A binder for choline kinase faces a chemical problem at this site: short helices and loops present nonpolar side chains right beside acidic and basic ones. Covering the nonpolar surface releases ordered water, but any charge buried along with it needs a partner. The binder here was a nanobody, and its structures and binding effects were all inferred by computation, not observed in experiments.

Target sequence: MKAVILTAGQGTRLRPMTDDFPKCLIPVNGKPIIQYQLECIEKNGIGECIIVVGFKGEMVERHLGSQFGNTKLIYIKNDWFKETNNIYSLWLARHHLLEDIILLEGDVLFKPHLLEEIQRSPHPNLAVVDKFQSPMNGTIISANSGFATDMILKINQPVDFDYRDALKTVNIYTFSRATLQDHLLPALEVLVSEGQTDQFYERAIAQLIAQGDLLLATHLIGNGNWAEIDELEDLRKAEEIVARWAN

Starting nanobody: QVQLQESGGGLVQAGGSLRLSCAVSGSNFRPGAMGWYRQAPGKQREFVASIGTSGRTKYRDSVKGRFTISRDNAKNTVYLQMNSLKPEDTAVYYCNALVELLGPIFVLELYWGQGTQVTVSS

Structure prediction before any mutation:
Amino acid sequence: MKAVILTAGQGTRLRPMTDDFPKCLIPVNGKPIIQYQLECIEKNGIGECIIVVGFKGEMVERHLGSQFGNTKLIYIKNDWFKETNNIYSLWLARHHLLEDIILLEGDVLFKPHLLEEIQRSPHPNLAVVDKFQSPMNGTIISANSGFATDMILKINQPVDFDYRDALKTVNIYTFSRATLQDHLLPALEVLVSEGQTDQFYERAIAQLIAQGDLLLATHLIGNGNWAEIDELEDLRKAEEIVARWAN
Amino acid sequence: QVQLQESGGGLVQAGGSLRLSCAVSGSNFRPGAMGWYRQAPGKQREFVASIGTSGRTKYRDSVKGRFTISRDNAKNTVYLQMNSLKPEDTAVYYCNALVELLGPIFVLELYWGQGTQVTVSS
Repeated sequence: MKAVILTAGQGTRLRPMTDDFPKCLIPVNGKPIIQYQLECIEKNGIGECIIVVGFKGEMVERHLGSQFGNTKLIYIKNDWFKETNNIYSLWLARHHLLEDIILLEGDVLFKPHLLEEIQRSPHPNLAVVDKFQSPMNGTIISANSGFATDMILKINQPVDFDYRDALKTVNIYTFSRATLQDHLLPALEVLVSEGQTDQFYERAIAQLIAQGDLLLATHLIGNGNWAEIDELEDLRKAEEIVARWAN
Repeated sequence: QVQLQESGGGLVQAGGSLRLSCAVSGSNFRPGAMGWYRQAPGKQREFVASIGTSGRTKYRDSVKGRFTISRDNAKNTVYLQMNSLKPEDTAVYYCNALVELLGPIFVLELYWGQGTQVTVSS
């Protein structure tokens, strides 16, 4: 199993903090966001982590080097980070996706035991989710009996959408080698070849669910067990949440 | 080691003005973005304003047009000019700075000041 961290973006909503520095290196309680992730990856016996960098990627490489504990770090550069989104970053990593993966975004913090929990799952493909609560924003999943029935990106959510049973994606996934080879990578190739490089990779996942080509289990992480760092206000909230995990 | 020292807090009547200062001191460092947060009694600490090295600013909506953040890069000092103060602006104001520590490895740290009390009477 390999880990994949997508962290090429400019972090424009965290400006001016991200004017000169990549989002993943911003410290939370004295530790960079990506370091929390790498500690969990290394602790769970994952021997390789693919890190897709873009904006200020040289700083990421200088900070982390080529090894984190027992985990080898492999960098892939998205030189088109201004014009593309995470679908393209994931596509650039395609030649390293030859086994089961854990897929992460470089702006999410999560409870210390999450990766242990999802590695114990019997399901080959899994999405980490939380119950939707205002003011959450982004991609949602409708599920039945613990499996996704629909994945609905923000742009496709009507103003009167009923969120009562909706699940918010945490942007943490596992995919089996077979799913990557037979479904996800081919779907990414089609979208990228059609010029759809400014999209979220979740568009490919949503398409596969709608086509019946992907059985995606849900893993409920729970309120207070994760934080997304998108804006300056999120940083303060993340510090409080992470501090509670130490107790 | 890097330290932040705040000054300029105090008691002021509604409609008045205060100017806060926060100096970043130490050796072998380069400050990046600097900012101000506040915490009222019984409330969570909230963002007020921030400023980057090139002068890019961001403000909390409730303070836009009343507060102005500025910095002096030669003095490593950030300022918050607070005009048209309201009783709801009463809080402890904290500065912070995102700092590159200069050395053999790249290190980025977020430092906080001790806070300065601002009290706006009606």

Residues are numbered sequentially along each chain, not by an antibody convention. Each variant was made from the working design, the best so far, and compared with it.

## Variant 1: G52M

Gly52, in the binder's CDR2, only grazed the target's Pro16 and Asp19. Once G52M was in the sequence, predicted affinity was much lower. No reliable binding arrangement emerged, and the mutation was dropped. Glycine has no side chain, and the space beside this target helix was probably too narrow for methionine.

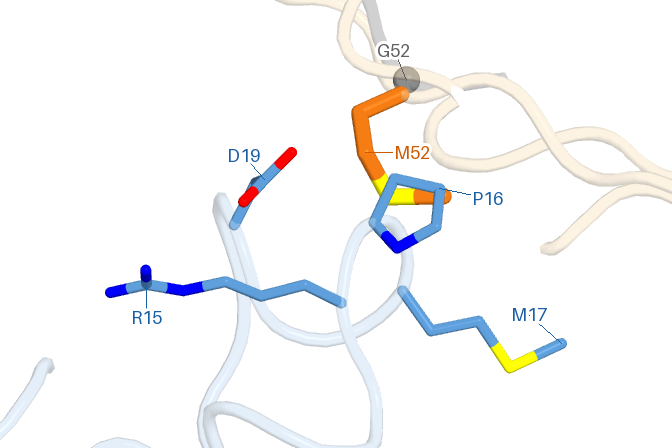
G52M is laid onto the earlier pose near Arg15, Pro16, Met17 and Asp19, with the old side chain gray, the new one orange and target residues blue. In every panel, a dashed line is a polar contact in that particular model; the text counts only contacts that most of the models share.

## Variant 2: L108F

Leu108, in CDR3, rested against the target's Phe21 and Leu25. When the binder took on L108F, its predicted engagement with the target was severely impaired. The variant could not be placed with confidence and was set aside. Both side chains are hydrophobic, so shape was the likelier problem: a rigid ring may not fit where branched leucine does.

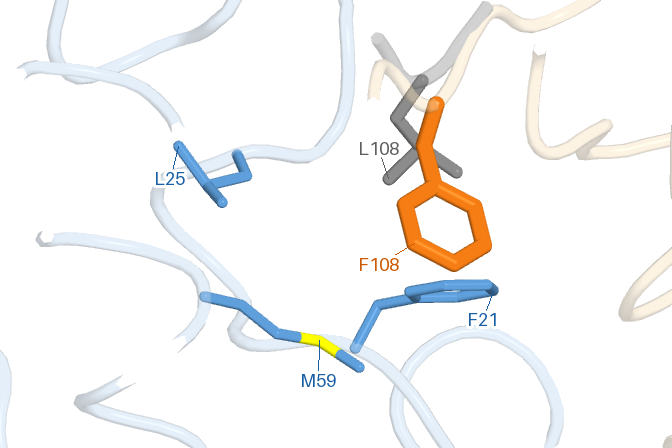
L108F is laid onto the earlier pose beside the target's Phe21, Leu25 and Met59.

## Variant 3: F106Y

Phe106, also in CDR3, lay against the target's Phe21, Leu25, Met59 and His63, and made a backbone hydrogen bond to His63. After F106Y, the complex was expected to form less readily. Tyr106 merely brushed the target's Arg62 and His63, so phenylalanine stayed. Tyrosine adds only a hydroxyl, but burying that group without a partner is costly, which may have kept the ring out of the nonpolar patch.

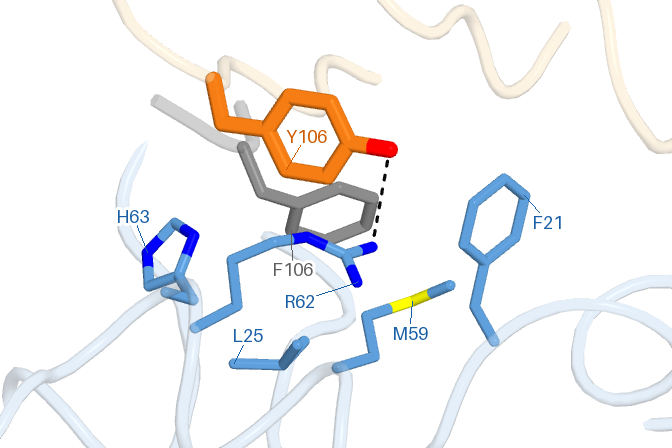
F106Y is shown with the target's Phe21, Leu25, Met59, Arg62 and His63.

## Variant 4: R56Y/L98W

Arg56, in CDR2, formed a salt bridge with the target's Asp19 and lay along Arg15 and Pro16, despite sharing Arg15's charge. Leu98, in CDR3, contacted the target's Met17, Phe21 and Pro27. With R56Y/L98W in the sequence, computed affinity fell sharply. No dependable pose was found, and neither mutation was kept. Tyrosine cannot form a salt bridge and tryptophan may have crowded the leucine site, but their effects could not be separated.

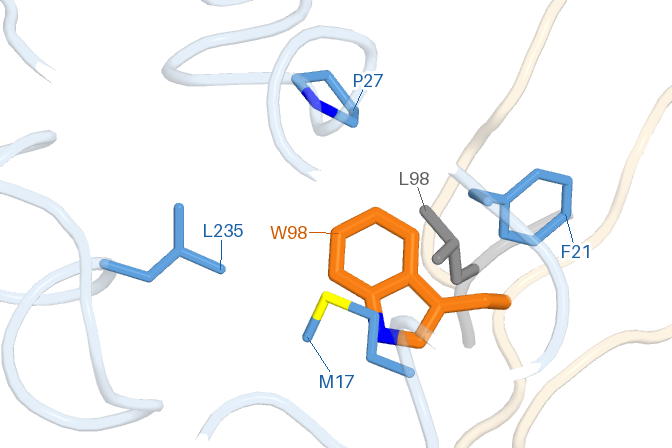
L98W is shown with the target's Met17, Phe21, Pro27 and Leu235.

## Variant 5: E100L

Glu100, in CDR3, made only glancing contact with the target's Phe21. When the binder acquired E100L, its modelled engagement was greatly weakened. Its position on the target became uncertain, and glutamate was retained. Leucine might seem a natural neighbor for an aromatic ring, and the old contact did not explain the loss. The acid may have complemented basic residues nearby.

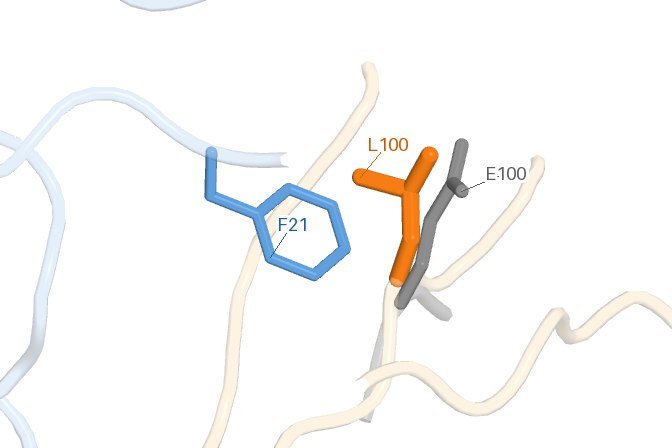
E100L is shown beside the target's Phe21.

## Variant 6: G52S

This variant placed serine at Gly52, at the edge of the target's Pro16 and Asp19. With G52S, the complex was predicted to form less readily, and the mutation was not adopted. Ser52 contacted both residues and hydrogen-bonded to Asp19, while the binder's Ala33 and Thr53 gained backbone hydrogen bonds to the target's Asp20. However, Ala33 lost its contact with Pro16. Even a small side chain seemed to shift the fit, and the new bonds did not yield a net gain.

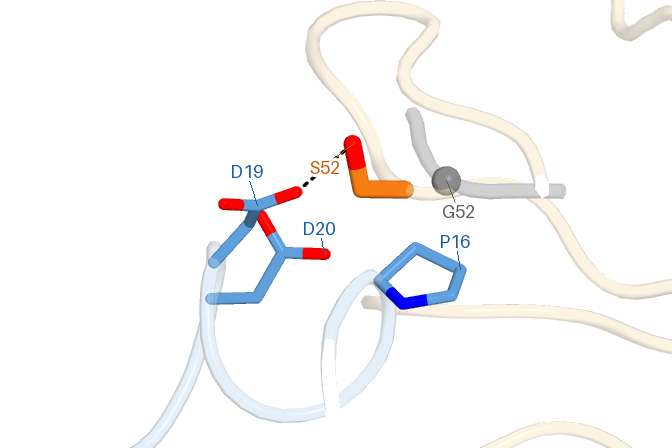
G52S is shown with the target's Pro16, Asp19 and Asp20.

## Variant 7: A33S/I105T/L110F

Ala33, in CDR1, sat against the target's Pro16 and Met17. In CDR3, Ile105 had no persistent target contact, and Leu110 lightly touched Met17, Pro27, Leu235 and Glu239. Once A33S/I105T/L110F was in place, predicted affinity was higher, and this became the working design.

Phe110 settled against the target's Met17, Ile26, Pro27 and Leu235. Ser33 kept only Pro16, and Thr105 remained uninvolved. Elsewhere, the binder's Arg45 lost its packing against the target's Arg236, and its Lys58 lost a hydrogen bond to the backbone of Arg13. Fuller coverage of nonpolar surface by Phe110 was a plausible benefit, although no mutation was tested alone.

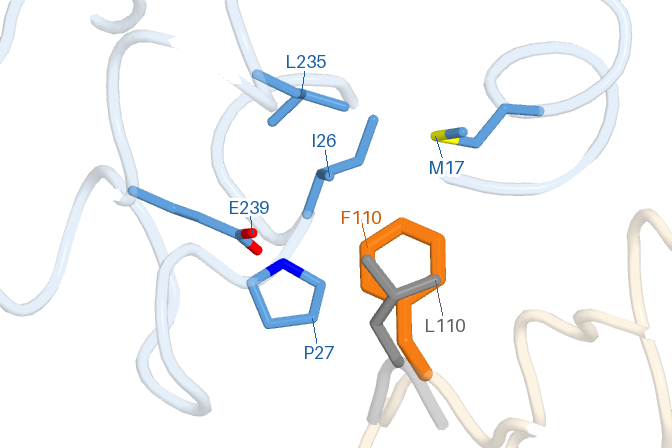
L110F is shown with the target's Met17, Ile26, Pro27, Leu235 and Glu239.

## Variant 8: G32E

Gly32, in CDR1, skirted the target's Asp20 and Phe21. When the binder took on G32E, its predicted engagement was impaired, so glycine stayed. Glu32 reached Phe21 but brought its negative charge close to Asp20. The binder's Leu98 and Glu100 lost contact with Phe21, and Ser33 with Pro16. Repulsion and displacement of neighbors probably outweighed the added contact.

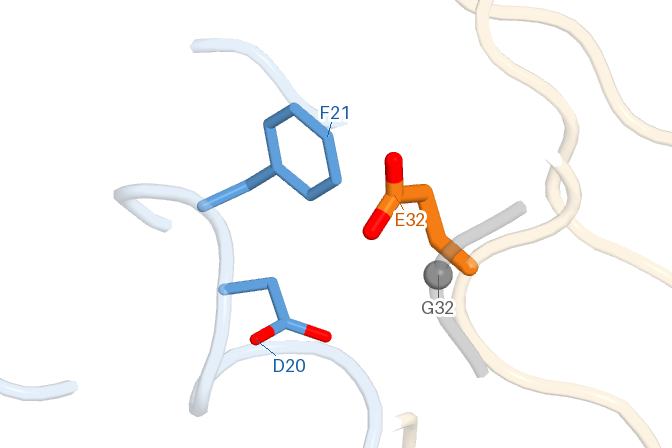
G32E is shown with the target's Asp20 and Phe21.

## Variant 9: G52S in the new background

In the working design, Gly52 now grazed only the target's Pro16. After G52S, the complex was expected to form about as readily as before, and the mutation was not carried forward. Ser52 again contacted Pro16 and hydrogen-bonded to Asp19, and binder residues 33 and 53 again gained backbone bonds to Asp20. Ser33 left Pro16, but this time the binder's Lys58 moved against it, perhaps compensating. The cost of a mutation thus appeared to depend on the surrounding sequence.

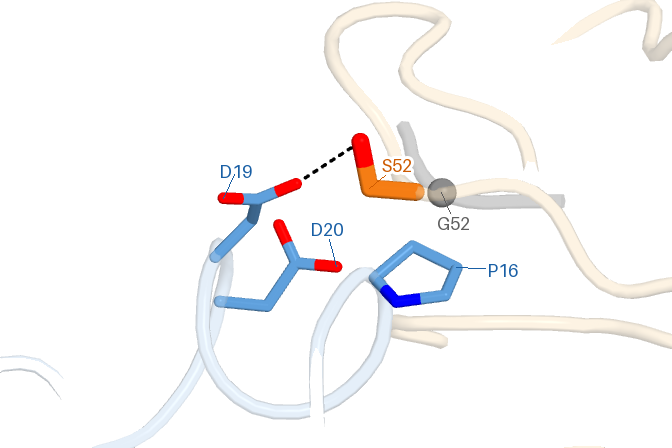
G52S is shown in this background with the target's Pro16, Asp19 and Asp20.

## Variant 10: S33G/G52P

The binder's Ser33 rested on the target's Pro16, which Gly52 also brushed. With S33G/G52P in the sequence, predicted affinity was far lower. The variant had no well-defined pose and was discarded. Glycine removed a contacting side chain, while proline added bulk and restricted the backbone at an apparently tight position. Either could have been responsible.

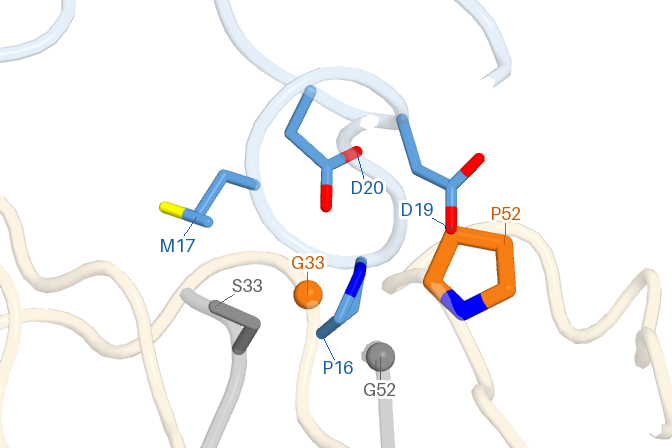
S33G/G52P is shown with the target's Pro16, Met17, Asp19 and Asp20.

## Variant 11: R56K

The binder's Arg56 lay along the target's Arg15, Pro16 and Asp19, pairing its charge with the last. When the binder acquired R56K, its computed engagement was badly impaired, and arginine was retained. Lys56 lost both the packing and the salt bridge but remained near the like charge of Arg15. Positive charge alone was apparently insufficient. Arginine's longer reach and flat guanidinium group, which can stack as well as donate hydrogen bonds, probably mattered.

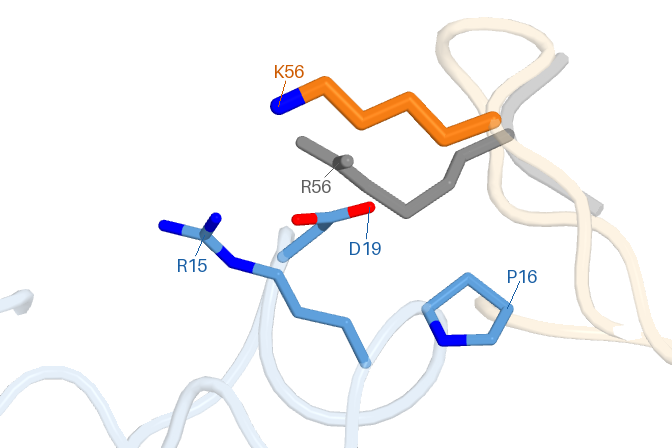
R56K is shown with the target's Arg15, Pro16 and Asp19.

## Variant 12: E109R

Glu109, in CDR3, lay at the fringe of the target's Pro27 and Gly30. After E109R, the complex was predicted to form more readily, and the mutation joined the working design. Arg109 only skimmed Pro27, so direct contacts did not explain the gain. The charge reversal may have altered longer-range electrostatics or the conformation of the loop.

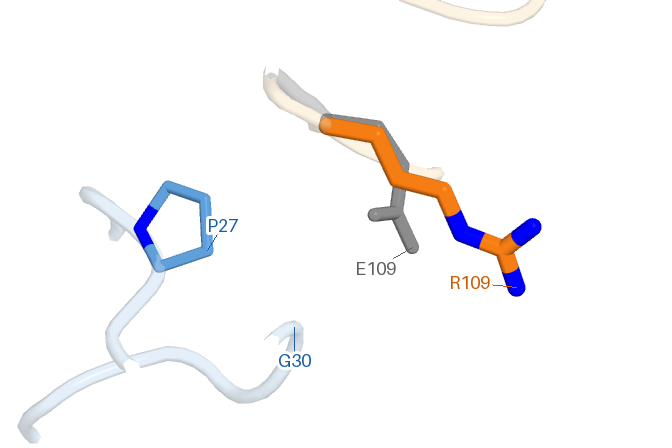
E109R is shown with the target's Pro27 and Gly30.

## Variant 13: S33V/F110E

The binder's Ser33 now touched the target's Pro16 and Met17, while Phe110 covered Met17, Ile26, Pro27 and Leu235. Once S33V/F110E was in the sequence, predicted affinity rose, and both mutations were carried forward.

Val33 kept both contacts and added a backbone hydrogen bond to the target's Asp20. Glu110 exchanged the ring's nonpolar contacts for a salt bridge with Arg236, despite the nearby like charge of Glu239. The binder's Tyr37 gained a hydrogen bond to Arg236 and its Thr53 a backbone bond to Asp20, although Ser50 left Pro16. Position 110 seemed to lie between nonpolar and charged surfaces and to be able to use either. The gain could not be assigned to one mutation.

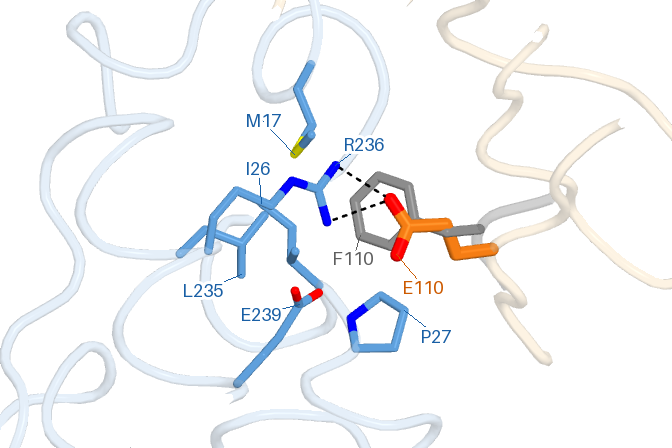
F110E is shown with the target's Met17, Ile26, Pro27, Leu235, Arg236 and Glu239.

## Variant 14: N96R

Asn96, at the base of CDR3, made marginal contact with the target's Arg236. When the binder took on N96R, its predicted engagement was drastically reduced. No convincing complex was obtained, and asparagine stayed. A long, positive side chain may have repelled Arg236 or crowded its partners on the binder, Tyr37 and Glu110.

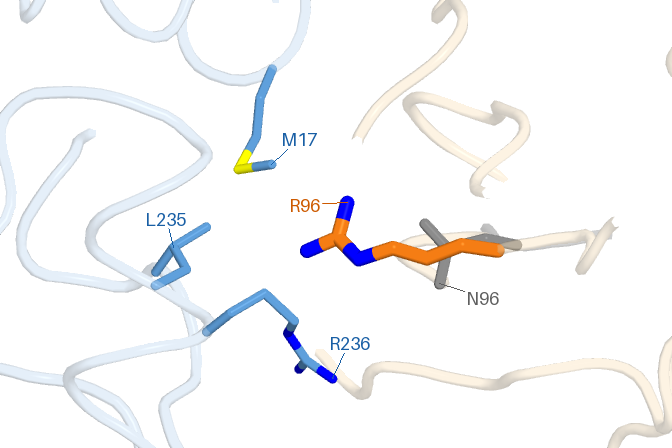
N96R is shown with the target's Met17, Leu235 and Arg236.

## Variant 15: T53F/L98G/F106I

Thr53, in CDR2, hydrogen-bonded to the target's Asp20, and Leu98 contacted Met17, Phe21 and Pro27. Phe106 lay against Phe21, Leu25, Met59, Arg62 and His63, with backbone hydrogen bonds to the last two. After T53F/L98G/F106I, the complex was expected to form far less readily, and the variant was rejected.

The modelled binder moved to a different surface. Phe53 met the target's Trp91, Glu189 and Ser193, Gly98 grazed Trp80, and Ile106 lay against Ile76 with a backbone bond to Lys77. Losing a hydroxyl, a leucine side chain and an aromatic ring together probably left too little to hold the original pose.

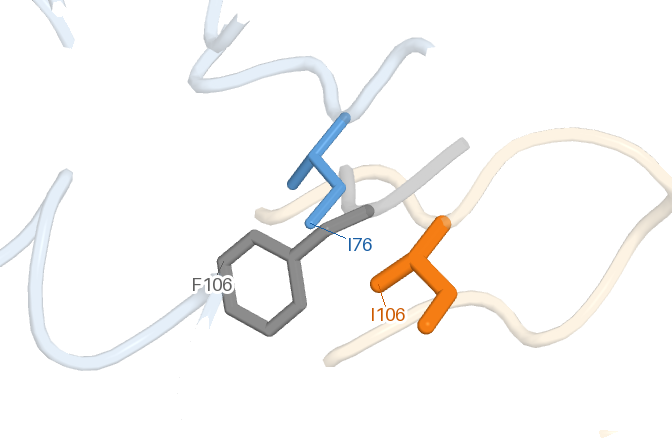
F106I is shown near the target's Ile76, with the working design laid onto the variant's pose.

## What the target favored

The best design overall was variant 13, which differed from the start by A33V/I105T/E109R/L110E. Its predicted binding was far better than the starting nanobody's, and its interface was modelled with confidence.

Final nanobody: QVQLQESGGGLVQAGGSLRLSCAVSGSNFRPGVMGWYRQAPGKQREFVASIGTSGRTKYRDSVKGRFTISRDNAKNTVYLQMNSLKPEDTAVYYCNALVELLGPTFVLREYWGQGTQVTVSS

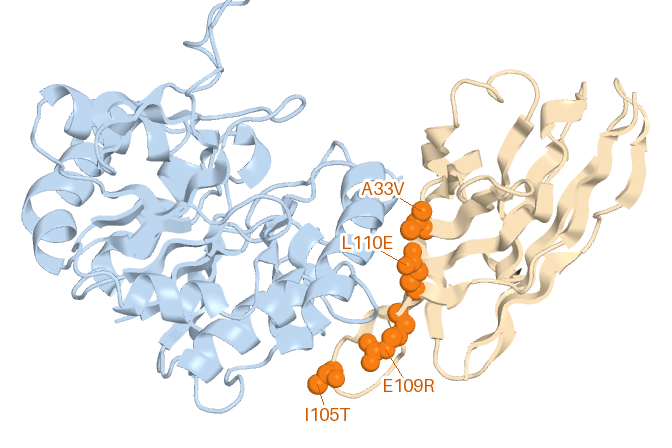
The final complex is shown with the target pale blue, the binder pale orange and the side chains that differ from the start as orange spheres.

The predictions favored a closely fitted hydrophobic center. The binder's Leu98, Phe106 and Leu108 surrounded the target's Phe21, with Phe106 also bonding through its backbone to Arg62 and His63. Val33 covered the target's Pro16 and Met17, and framework Phe47 met Leu232.

Around this center, the favored design matched the target's charges. Arg56 paired with the target's Asp19, Thr53 and the Val33 backbone bonded to Asp20, Glu100 formed a salt bridge with Arg62, and Tyr37 and Glu110 engaged Arg236. Arginine was preferred to glutamate at binder position 109, for reasons the contacts left open.

The predictions argued against bulk at binder position 52, where glycine was never bettered, and against a ring at 108, a hydroxyl on the ring at 106, lysine at 56 and leucine at 100. They also disfavored new like charges facing the target, as with glutamate at 32 beside Asp20 and arginine at 96 beside Arg236.